# Mutating a nanobody against the toxin HigB-2

Target, HigB-2 from Methanosarcinales: MVDVKFEAVPEFRKELKKLSKKYRSLNNDFENFQKVLTKTLPNHTSGTFEISGLGANVKTPIYKVKNFRSRDFRGKGCRSGFRIIYAHMQDSEKIIFIEIYHKSNKSNHVVETIKKYFEEI

Starting binder, a nanobody (VHH): EVQLQESGGGLVQAGGSLRLSCAASLRIFLILNVGWFRQAPGKEREFVAEIRWEGDSTYYADSVKGRFTISRDNAKNTVYLQMNSLKPEDTAVYYCAAKLRYAPTYDEWGQGTQVTVSS

Predicted starting complex, target first:
């Protein structure tokens, strides 16, 4: 089994840091998510969907996680309200985290950030 | 995957200069560590230079220090290797490579560009 490598773009790191000040369990929740994802790949976790409509020049599969579990939202199960966007670079088994947000702060992901890194030049 | 394309190789007289370029197909290149490697016929591939993502720290093999300079142009999504005071011993195929900054090995490679230094 190829070892999965995780990385995050600067925008993701900035948002994770900001959210972690408000949601104290988030860093641990995110580490647990990465462990689960390592075990499920090449299948993605339940409640994760491939994002469509990015245009022909975004060939790397991009996923949105809707069922993110959080200890700060225990009792709500997988309805924590967090959303995570990541790319799966399948040939080298890399997961690149692009965006994290809580749905109370914004309604949808930002296509521009995805295209910044993954639109073919 | 990130496609890497080298250019700028060729034939040059000893003491001359060449500038190699490594262009990437995706801007994820901006968050990768990028290196140049070279391989002469019958020899193992050897490290030449590396530029790291954060801080643009640079590292060089002893055999090229003071003669080669690695740099990065983020606007062009390109890394350069400026090679000065070239010697016949620098003759090799030069490869651009990239990795995640904490990965132990380079896992994205270009196809290589030939550099030939004649005396």
């Amino acid at each position: 089994m190829v070892d999965v490598k995780f990385e995050a773009v600067p925008e993701f790191r900035k948002e994770l840091k900001k959210l972690s000040k408000k949601y104290r369990s988030l860093n641990n929740d995110f580490e647990n998510f990465q462990k689960v994802l390592t075990k499920t790949l090449p299948n993605h976790t339940s409640g994760t969907f491939e994002i469509s409509g990015l245009g022909a020049n975004v060939k790397t599969p991009i996923y949105k996680v809707k069922n993110f579990r959080s200890r700060d939202f225990r009792g709500k199960g997988c309805r924590s309200g967090f959303r995570i966007i990541y790319a799966h670079m399948q040939d080298s088994e890399k997961i690149i985290f692009i965006e994290i947000y809580h749905k109370s702060n914004k309604s949808n992901h930002v296509v521009e950030t995805i295209k910044k890194y993954f639109e073919e030049i | 995957e990130v496609q890497l394309q080298e250019s700028g190789g060729g034939l040059v007289q000893a003491g001359g200069s060449l500038r190699l370029s490594c262009a990437a197909s995706l801007r994820i290149f901006l968050i990768l560590n990028v290196g140049w490697f070279r391989q002469a016929p019958g020899k193992e591939r050897e490290f030449v230079a590396e530029i790291r993502w954060e801080g643009d720290s640079t590292y060089y093999a002893d055999s090229v220090k003071g003669r080669f300079t690695i740099s990065r142009d983020n606007a062009k999504n390109t890394v350069y290797l400026q090679m000065n005071s070239l010697k016949p011993e620098d003759t090799a195929v030069y490869y651009c490579a990239a990795k995640l900054r904490y990965a132990p090995t380079y896992d994205e490679w270009g196809q290589g560009t030939q550099v030939t230094v004649s005396s």

The site spans the target's N-terminal stretch from Val4 to Pro10, strand and loop residues from Met89 to Ile96, and the C-terminal helix and tail from Lys116 to Ile121. It mixes exposed charges with hydrophobic side chains.

Structures and outcomes here all come from comparing computer predictions, and nothing is measured. Each step mutates the baseline, meaning the best design so far. Mutations always refer to the nanobody, numbered sequentially along its chain.

## 1. I31M

Against the target, I31M is predicted to perform far worse than the baseline, here the starting design. Ile31 in CDR1 packs against the target's Val9 and Pro10, while the methionine variant has no reliable pose. A longer, more flexible chain may fill this spot less well than compact isoleucine.

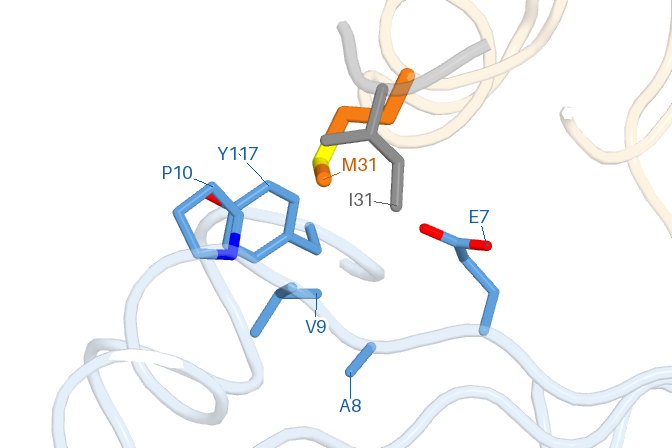
I31M near target Val9 and Pro10, with the old side chain gray, the new one orange and target residues blue. Here and below, any dashes link polar atoms that lie close in one sampled model; only those that persist from model to model count as bonds in the text.

## 2. D107S

Next to the baseline, D107S is expected to bind much more weakly. Asp107 in CDR3 forms a salt bridge with the target's Lys94, and with serine the model cannot place the nanobody confidently. Serine is polar but uncharged, so the lost charge pairing is the likely cause.

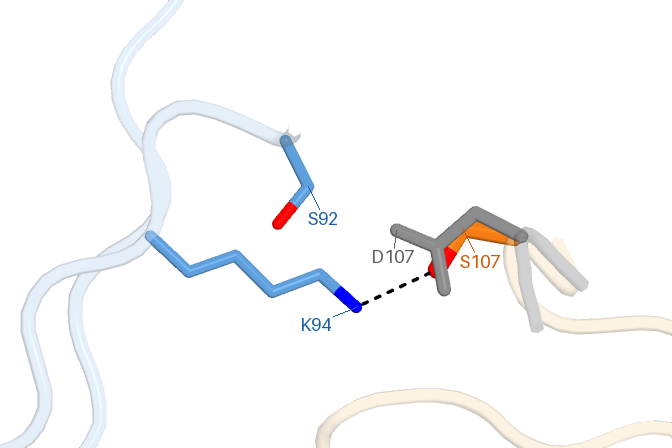
D107S beside target Ser92 and Lys94.

## 3. L100V

Computationally, the binder carrying L100V compares favorably with the baseline. In CDR3, valine keeps leucine's contacts with target Lys5, Glu7 and Lys94, whose side chains offer hydrocarbon stems beneath their charged tips. Elsewhere, the binder's Ile28 now reaches target Ile96, and its Glu54 pairs with target Arg13. The shorter side chain may let the loops settle closer. L100V is carried forward.

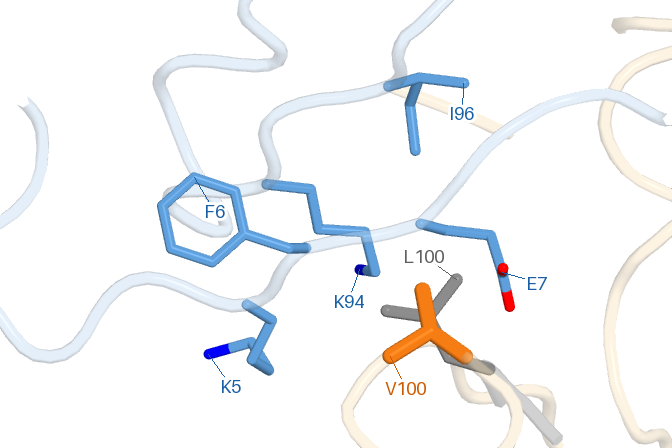
L100V among target Lys5, Glu7 and Lys94.

## 4. A103L

A103L performs far worse than the baseline in the prediction. Ala103 in CDR3 rests against the target's Lys5, and the leucine variant finds no dependable pose. There may be room for little more than a methyl group.

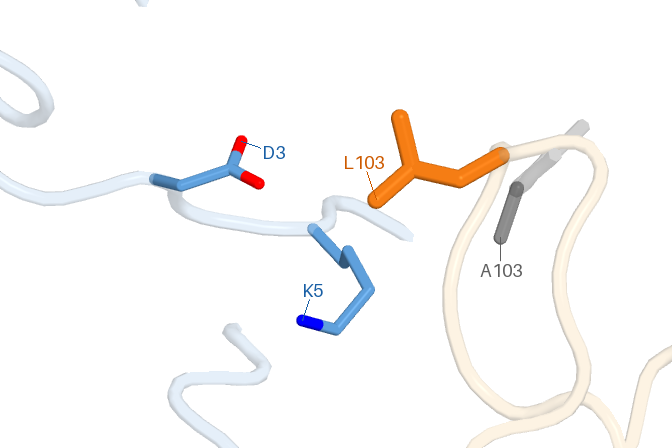
A103L, overlaid on the baseline pose, near target Asp3 and Lys5.

## 5. R27L/I31L/R101Y

Beside the baseline, R27L/I31L/R101Y has much weaker predicted binding, and its placement is uncertain. In CDR1, Arg27 lies against target Ile121 and makes a backbone hydrogen bond to Tyr117, while Ile31 covers target Val9 and Pro10. In CDR3, Arg101 pairs with target Glu7. The mutations remove positive charge and reshape a hydrophobic contact together, so none can be singled out.

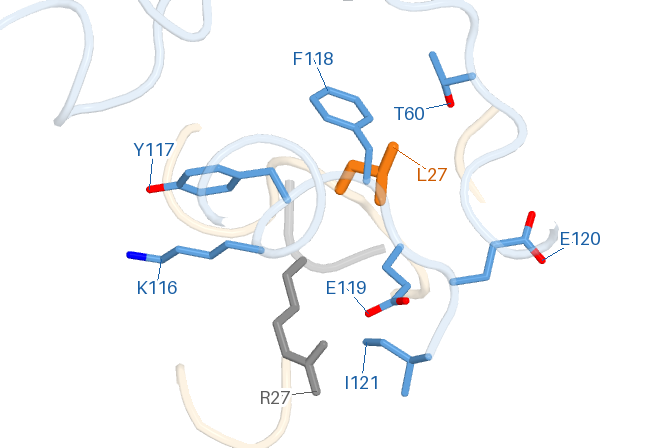
R27L, overlaid on the baseline pose, near target Tyr117 and Ile121.

## 6. I28L

In the model, the binder carrying I28L compares very poorly with the baseline. Ile28 in CDR1 nestles against target Ile96, Tyr117 and Phe118, with its backbone hydrogen-bonded to that of Tyr117. Leucine yields no trustworthy pose despite being the same size. Isoleucine branches at the beta carbon and leucine one carbon further out, which suggests that this patch is sensitive to shape.

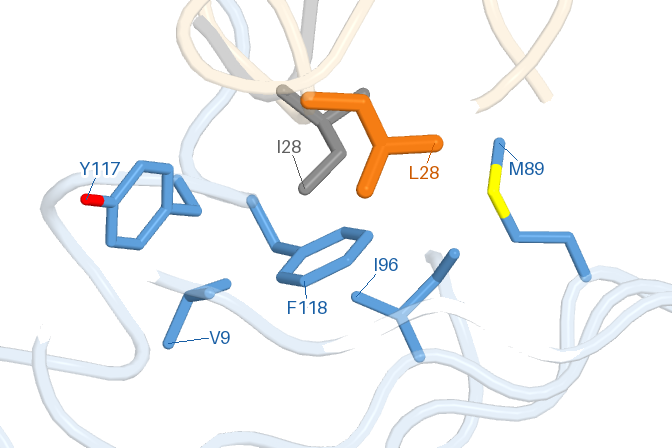
I28L, overlaid on the baseline pose, near target Ile96, Tyr117 and Phe118.

## 7. R101K

Against the target, R101K is predicted to perform on par with the baseline. Arg101 forms a salt bridge with target Glu7 but also sits near the like charge of target Arg13. Lysine loses the bridge and keeps that unfavorable neighbor, so the bridge seems to add little. The baseline keeps arginine.

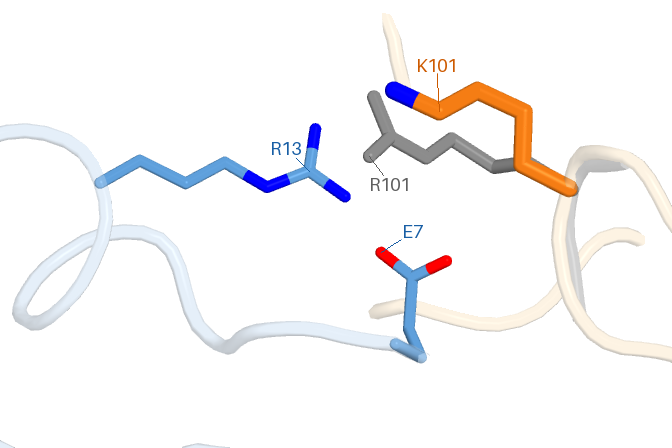
R101K with target Glu7 and Arg13.

## 8. R27F/W53Y/E54D

Next to the baseline, R27F/W53Y/E54D is expected to bind far less well, with no clear pose. Phenylalanine replaces the flexible Arg27 beside target Ile121. In CDR2, Trp53 lies against target Pro10 and Arg13, and Glu54 pairs with that arginine. Tyrosine offers a smaller ring and aspartate a shorter reach, but any of these mutations could be responsible.

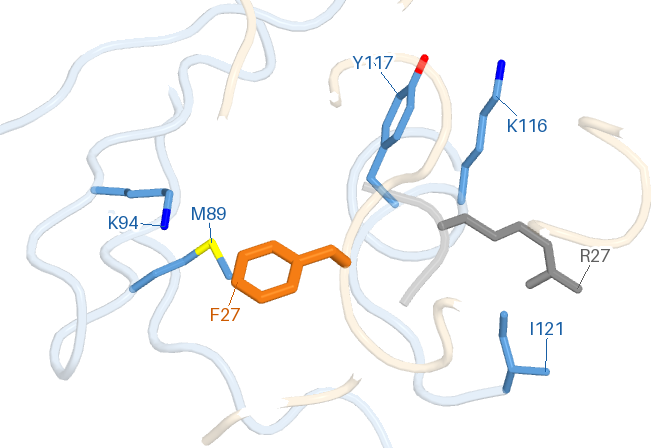
R27F, overlaid on the baseline pose, near target Tyr117 and Ile121.

## 9. L26Q

Computationally, the binder carrying L26Q binds comparably to the baseline. Leu26 in CDR1 contacts target Phe118 and Glu120. Glutamine still touches Phe118 and hydrogen-bonds to target Thr60 and Glu120, while the binder's Val2 gains contact with target Met89. The new bonds may just offset the cost of taking an amide out of water. Leu26 stays.

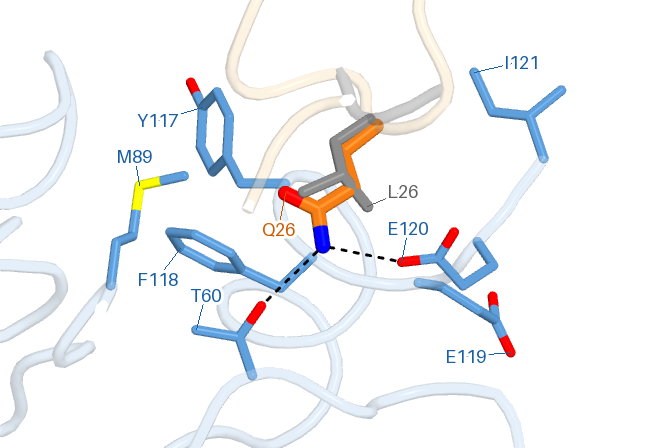
L26Q near target Thr60, Phe118 and Glu120.

## 10. W53F/R101L/D107F

W53F/R101L/D107F is modelled to perform much worse than the baseline and has no settled pose. It shrinks the ring against target Pro10 and Arg13, removes the charge facing Glu7, and puts phenylalanine where Asp107 now pairs with target Lys5 and Lys94. Step 2 makes the lost aspartate a reasonable suspect, though this variant does not isolate it.

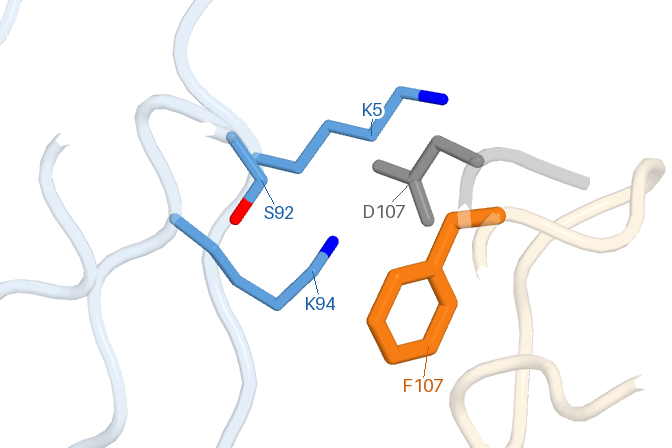
D107F near target Lys5, Ser92 and Lys94.

## 11. L26F

Compared with the baseline, L26F has far weaker predicted binding. Leucine's contacts with target Phe118 and Glu120 give way to an uncertain pose. Since glutamine is tolerated here, the bulk and rigidity of the ring are a plausible problem.

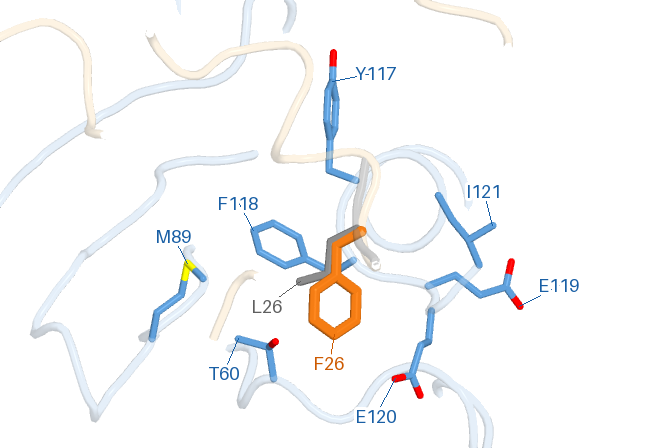
L26F near target Phe118 and Glu120.

## 12. L26R/I31R/V100E

By computation, the binder carrying L26R/I31R/V100E falls far behind the baseline, with no reliable placement. Charges replace hydrophobic residues facing target Phe118 (position 26), Val9 and Pro10 (position 31), and the stems of Lys5, Glu7 and Lys94 (position 100). Burying charge is costly, and Glu100 could also repel target Glu7, but the effects cannot be separated.

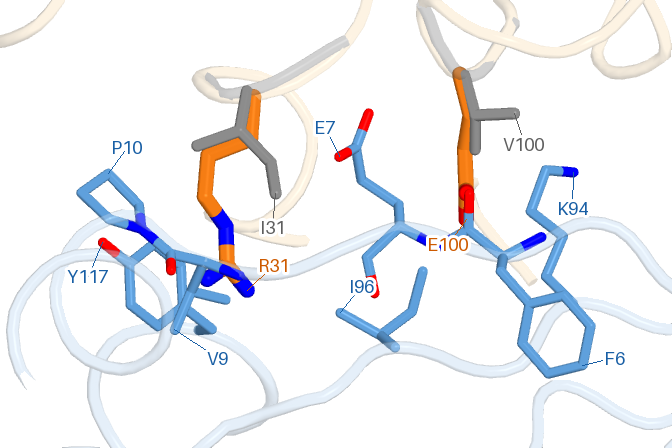
I31R and V100E, overlaid on the baseline pose, near target Glu7, Val9, Pro10 and Lys94.

## 13. I28V/W53Q/R101G

Against the target, I28V/W53Q/R101G is predicted to perform better than the baseline. Val28 keeps the beta branch, the contacts with target Ile96 and Phe118, and the backbone bond to Tyr117, though it no longer packs against that tyrosine. Gln53 gives up tryptophan's contacts with target Pro10 and Arg13, and Gly101 drops both the Glu7 salt bridge and the repulsion from Arg13. Each only grazes Glu7.

The binder's Glu54 also loses its pairing with Arg13, while its Tyr102 gains a hydrogen bond to the backbone of target Phe6. Less bulk and a flexible glycine may let CDR3 approach that strand, but no single mutation can take the credit. All three are carried forward.

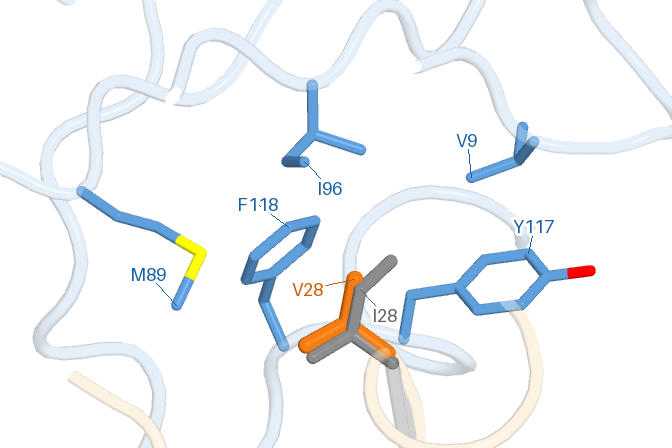
I28V near target Ile96, Tyr117 and Phe118.

## 14. R27Y/I31V/Q53K

Next to the new baseline, R27Y/I31V/Q53K is expected to bind much more weakly, and the model settles on no convincing pose. Tyrosine replaces Arg27 beside target Ile121, valine shortens Ile31, which now lies against target Glu7 and Val9, and lysine adds charge at the edge of the site. Lost packing at position 31 would fit step 1, but the cause remains open.

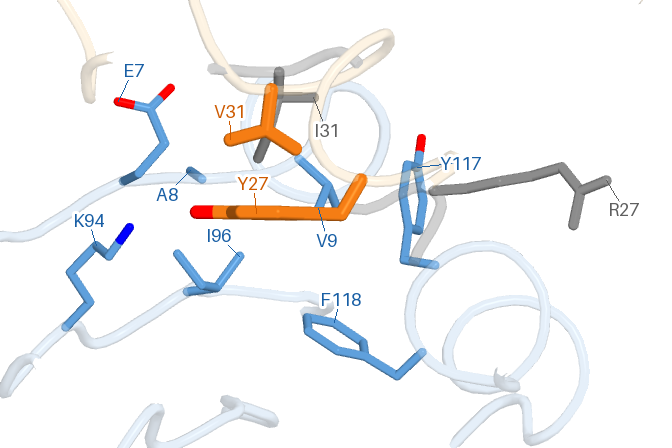
R27Y and I31V with target Glu7, Val9, Tyr117 and Phe118.

## 15. V28I/V100N/Y102N

Computationally, the binder carrying V28I/V100N/Y102N compares very unfavorably with the baseline. Ile28 regains its packing against target Tyr117. Asn100, however, touches only target Lys94, losing Lys5 and Glu7, and Asn102 merely brushes Phe6 without hydrogen-bonding to its backbone. Earlier baselines carry Ile28, so the thinner CDR3 contact is the likelier explanation, though the mutations are not tested separately.

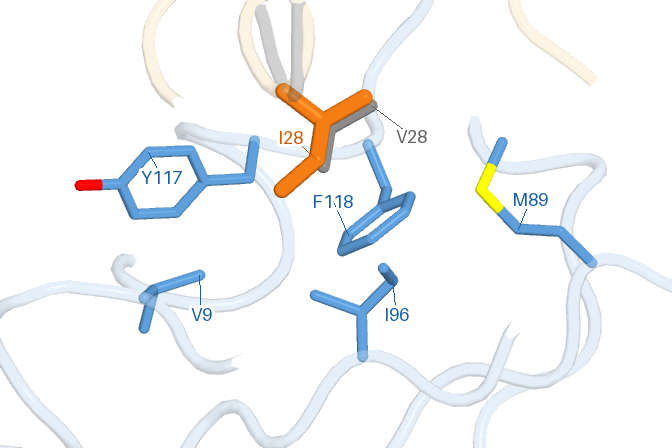
V28I near target Ile96, Tyr117 and Phe118.

## 16. D107M

D107M is predicted to perform far worse than the baseline. Methionine cannot replace aspartate's salt bridges to target Lys5 and Lys94, and the pose becomes uncertain. With small polar and long hydrophobic replacements both faring badly, the negative charge appears to be what matters.

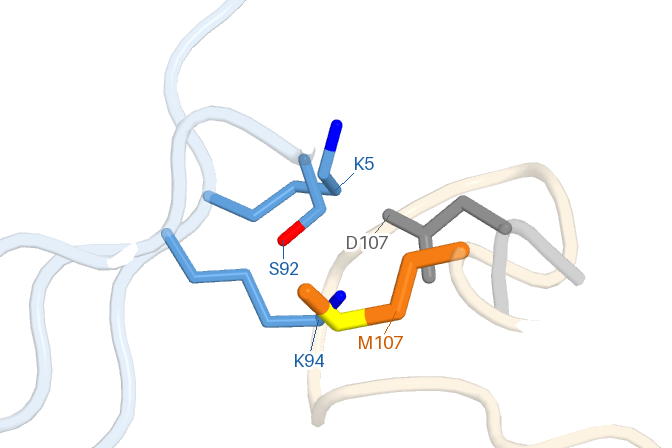
D107M, overlaid on the baseline pose, near target Lys5 and Lys94.

## 17. I31N

Relative to the baseline, I31N has much weaker modelled binding and no dependable pose. Asparagine puts a polar amide where isoleucine packs against target Glu7 and Val9. Since hydrophobic methionine also does poorly, this position probably needs a particular shape as well as a nonpolar surface.

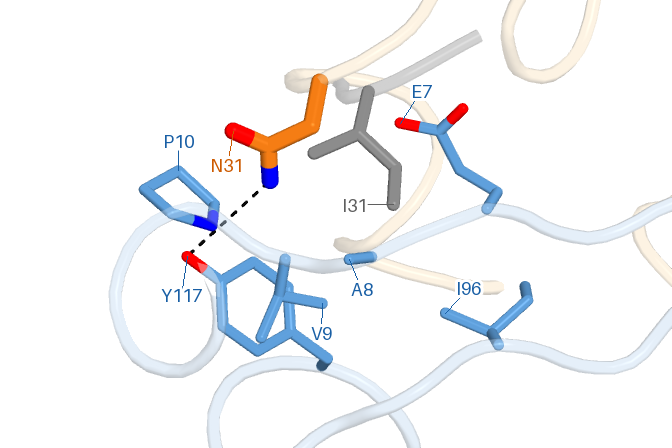
I31N near target Glu7, Val9 and Pro10.

## What the predictions favor

The best design comes from step 13 and carries I28V/W53Q/L100V/R101G. It has a confidently modelled interface and is predicted to bind far better than the starting nanobody.

Final sequence: EVQLQESGGGLVQAGGSLRLSCAASLRVFLILNVGWFRQAPGKEREFVAEIRQEGDSTYYADSVKGRFTISRDNAKNTVYLQMNSLKPEDTAVYYCAAKVGYAPTYDEWGQGTQVTVSS

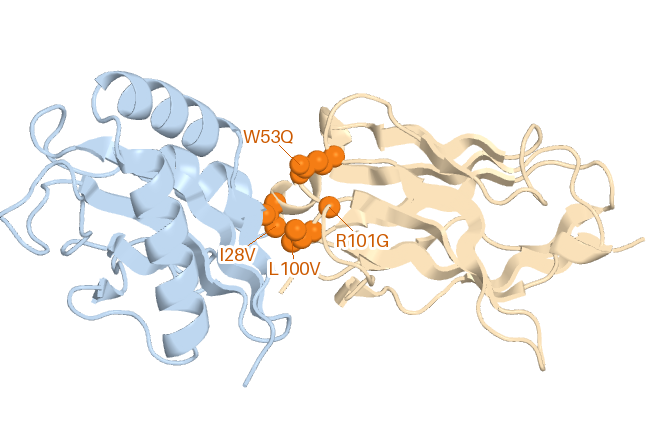
The final complex, with the target pale blue, the binder pale orange and side chains that differ from the start as orange spheres.

In CDR1, the predictions favor compact, beta-branched hydrophobic residues: valine or isoleucine at 28 against target Ile96 and Phe118, and isoleucine at 31 against target Glu7 and Val9. Position 26 accepts leucine or glutamine. Backbone hydrogen bonds hold Ser25 to target Ile121, and Arg27 and Val28 to target Tyr117. Arg27 is only ever mutated in combination, so the need for its side chain is unresolved.

In CDR3, they favor valine at 100 on the stems of target Lys5, Glu7 and Lys94, a small alanine at 103, and aspartate at 107 to pair with those lysines. The binder's Glu108 also pairs with Lys94, and its Tyr102 bonds to the backbone of target Phe6, though neither is tested alone. Large side chains at 53 and 101, and contact with target Arg13, appear dispensable.

The changes to avoid are phenylalanine at 26, leucine at 28 or 103, replacing Ile31, removing the charge at 107 and, more tentatively, putting polar or charged residues at 100.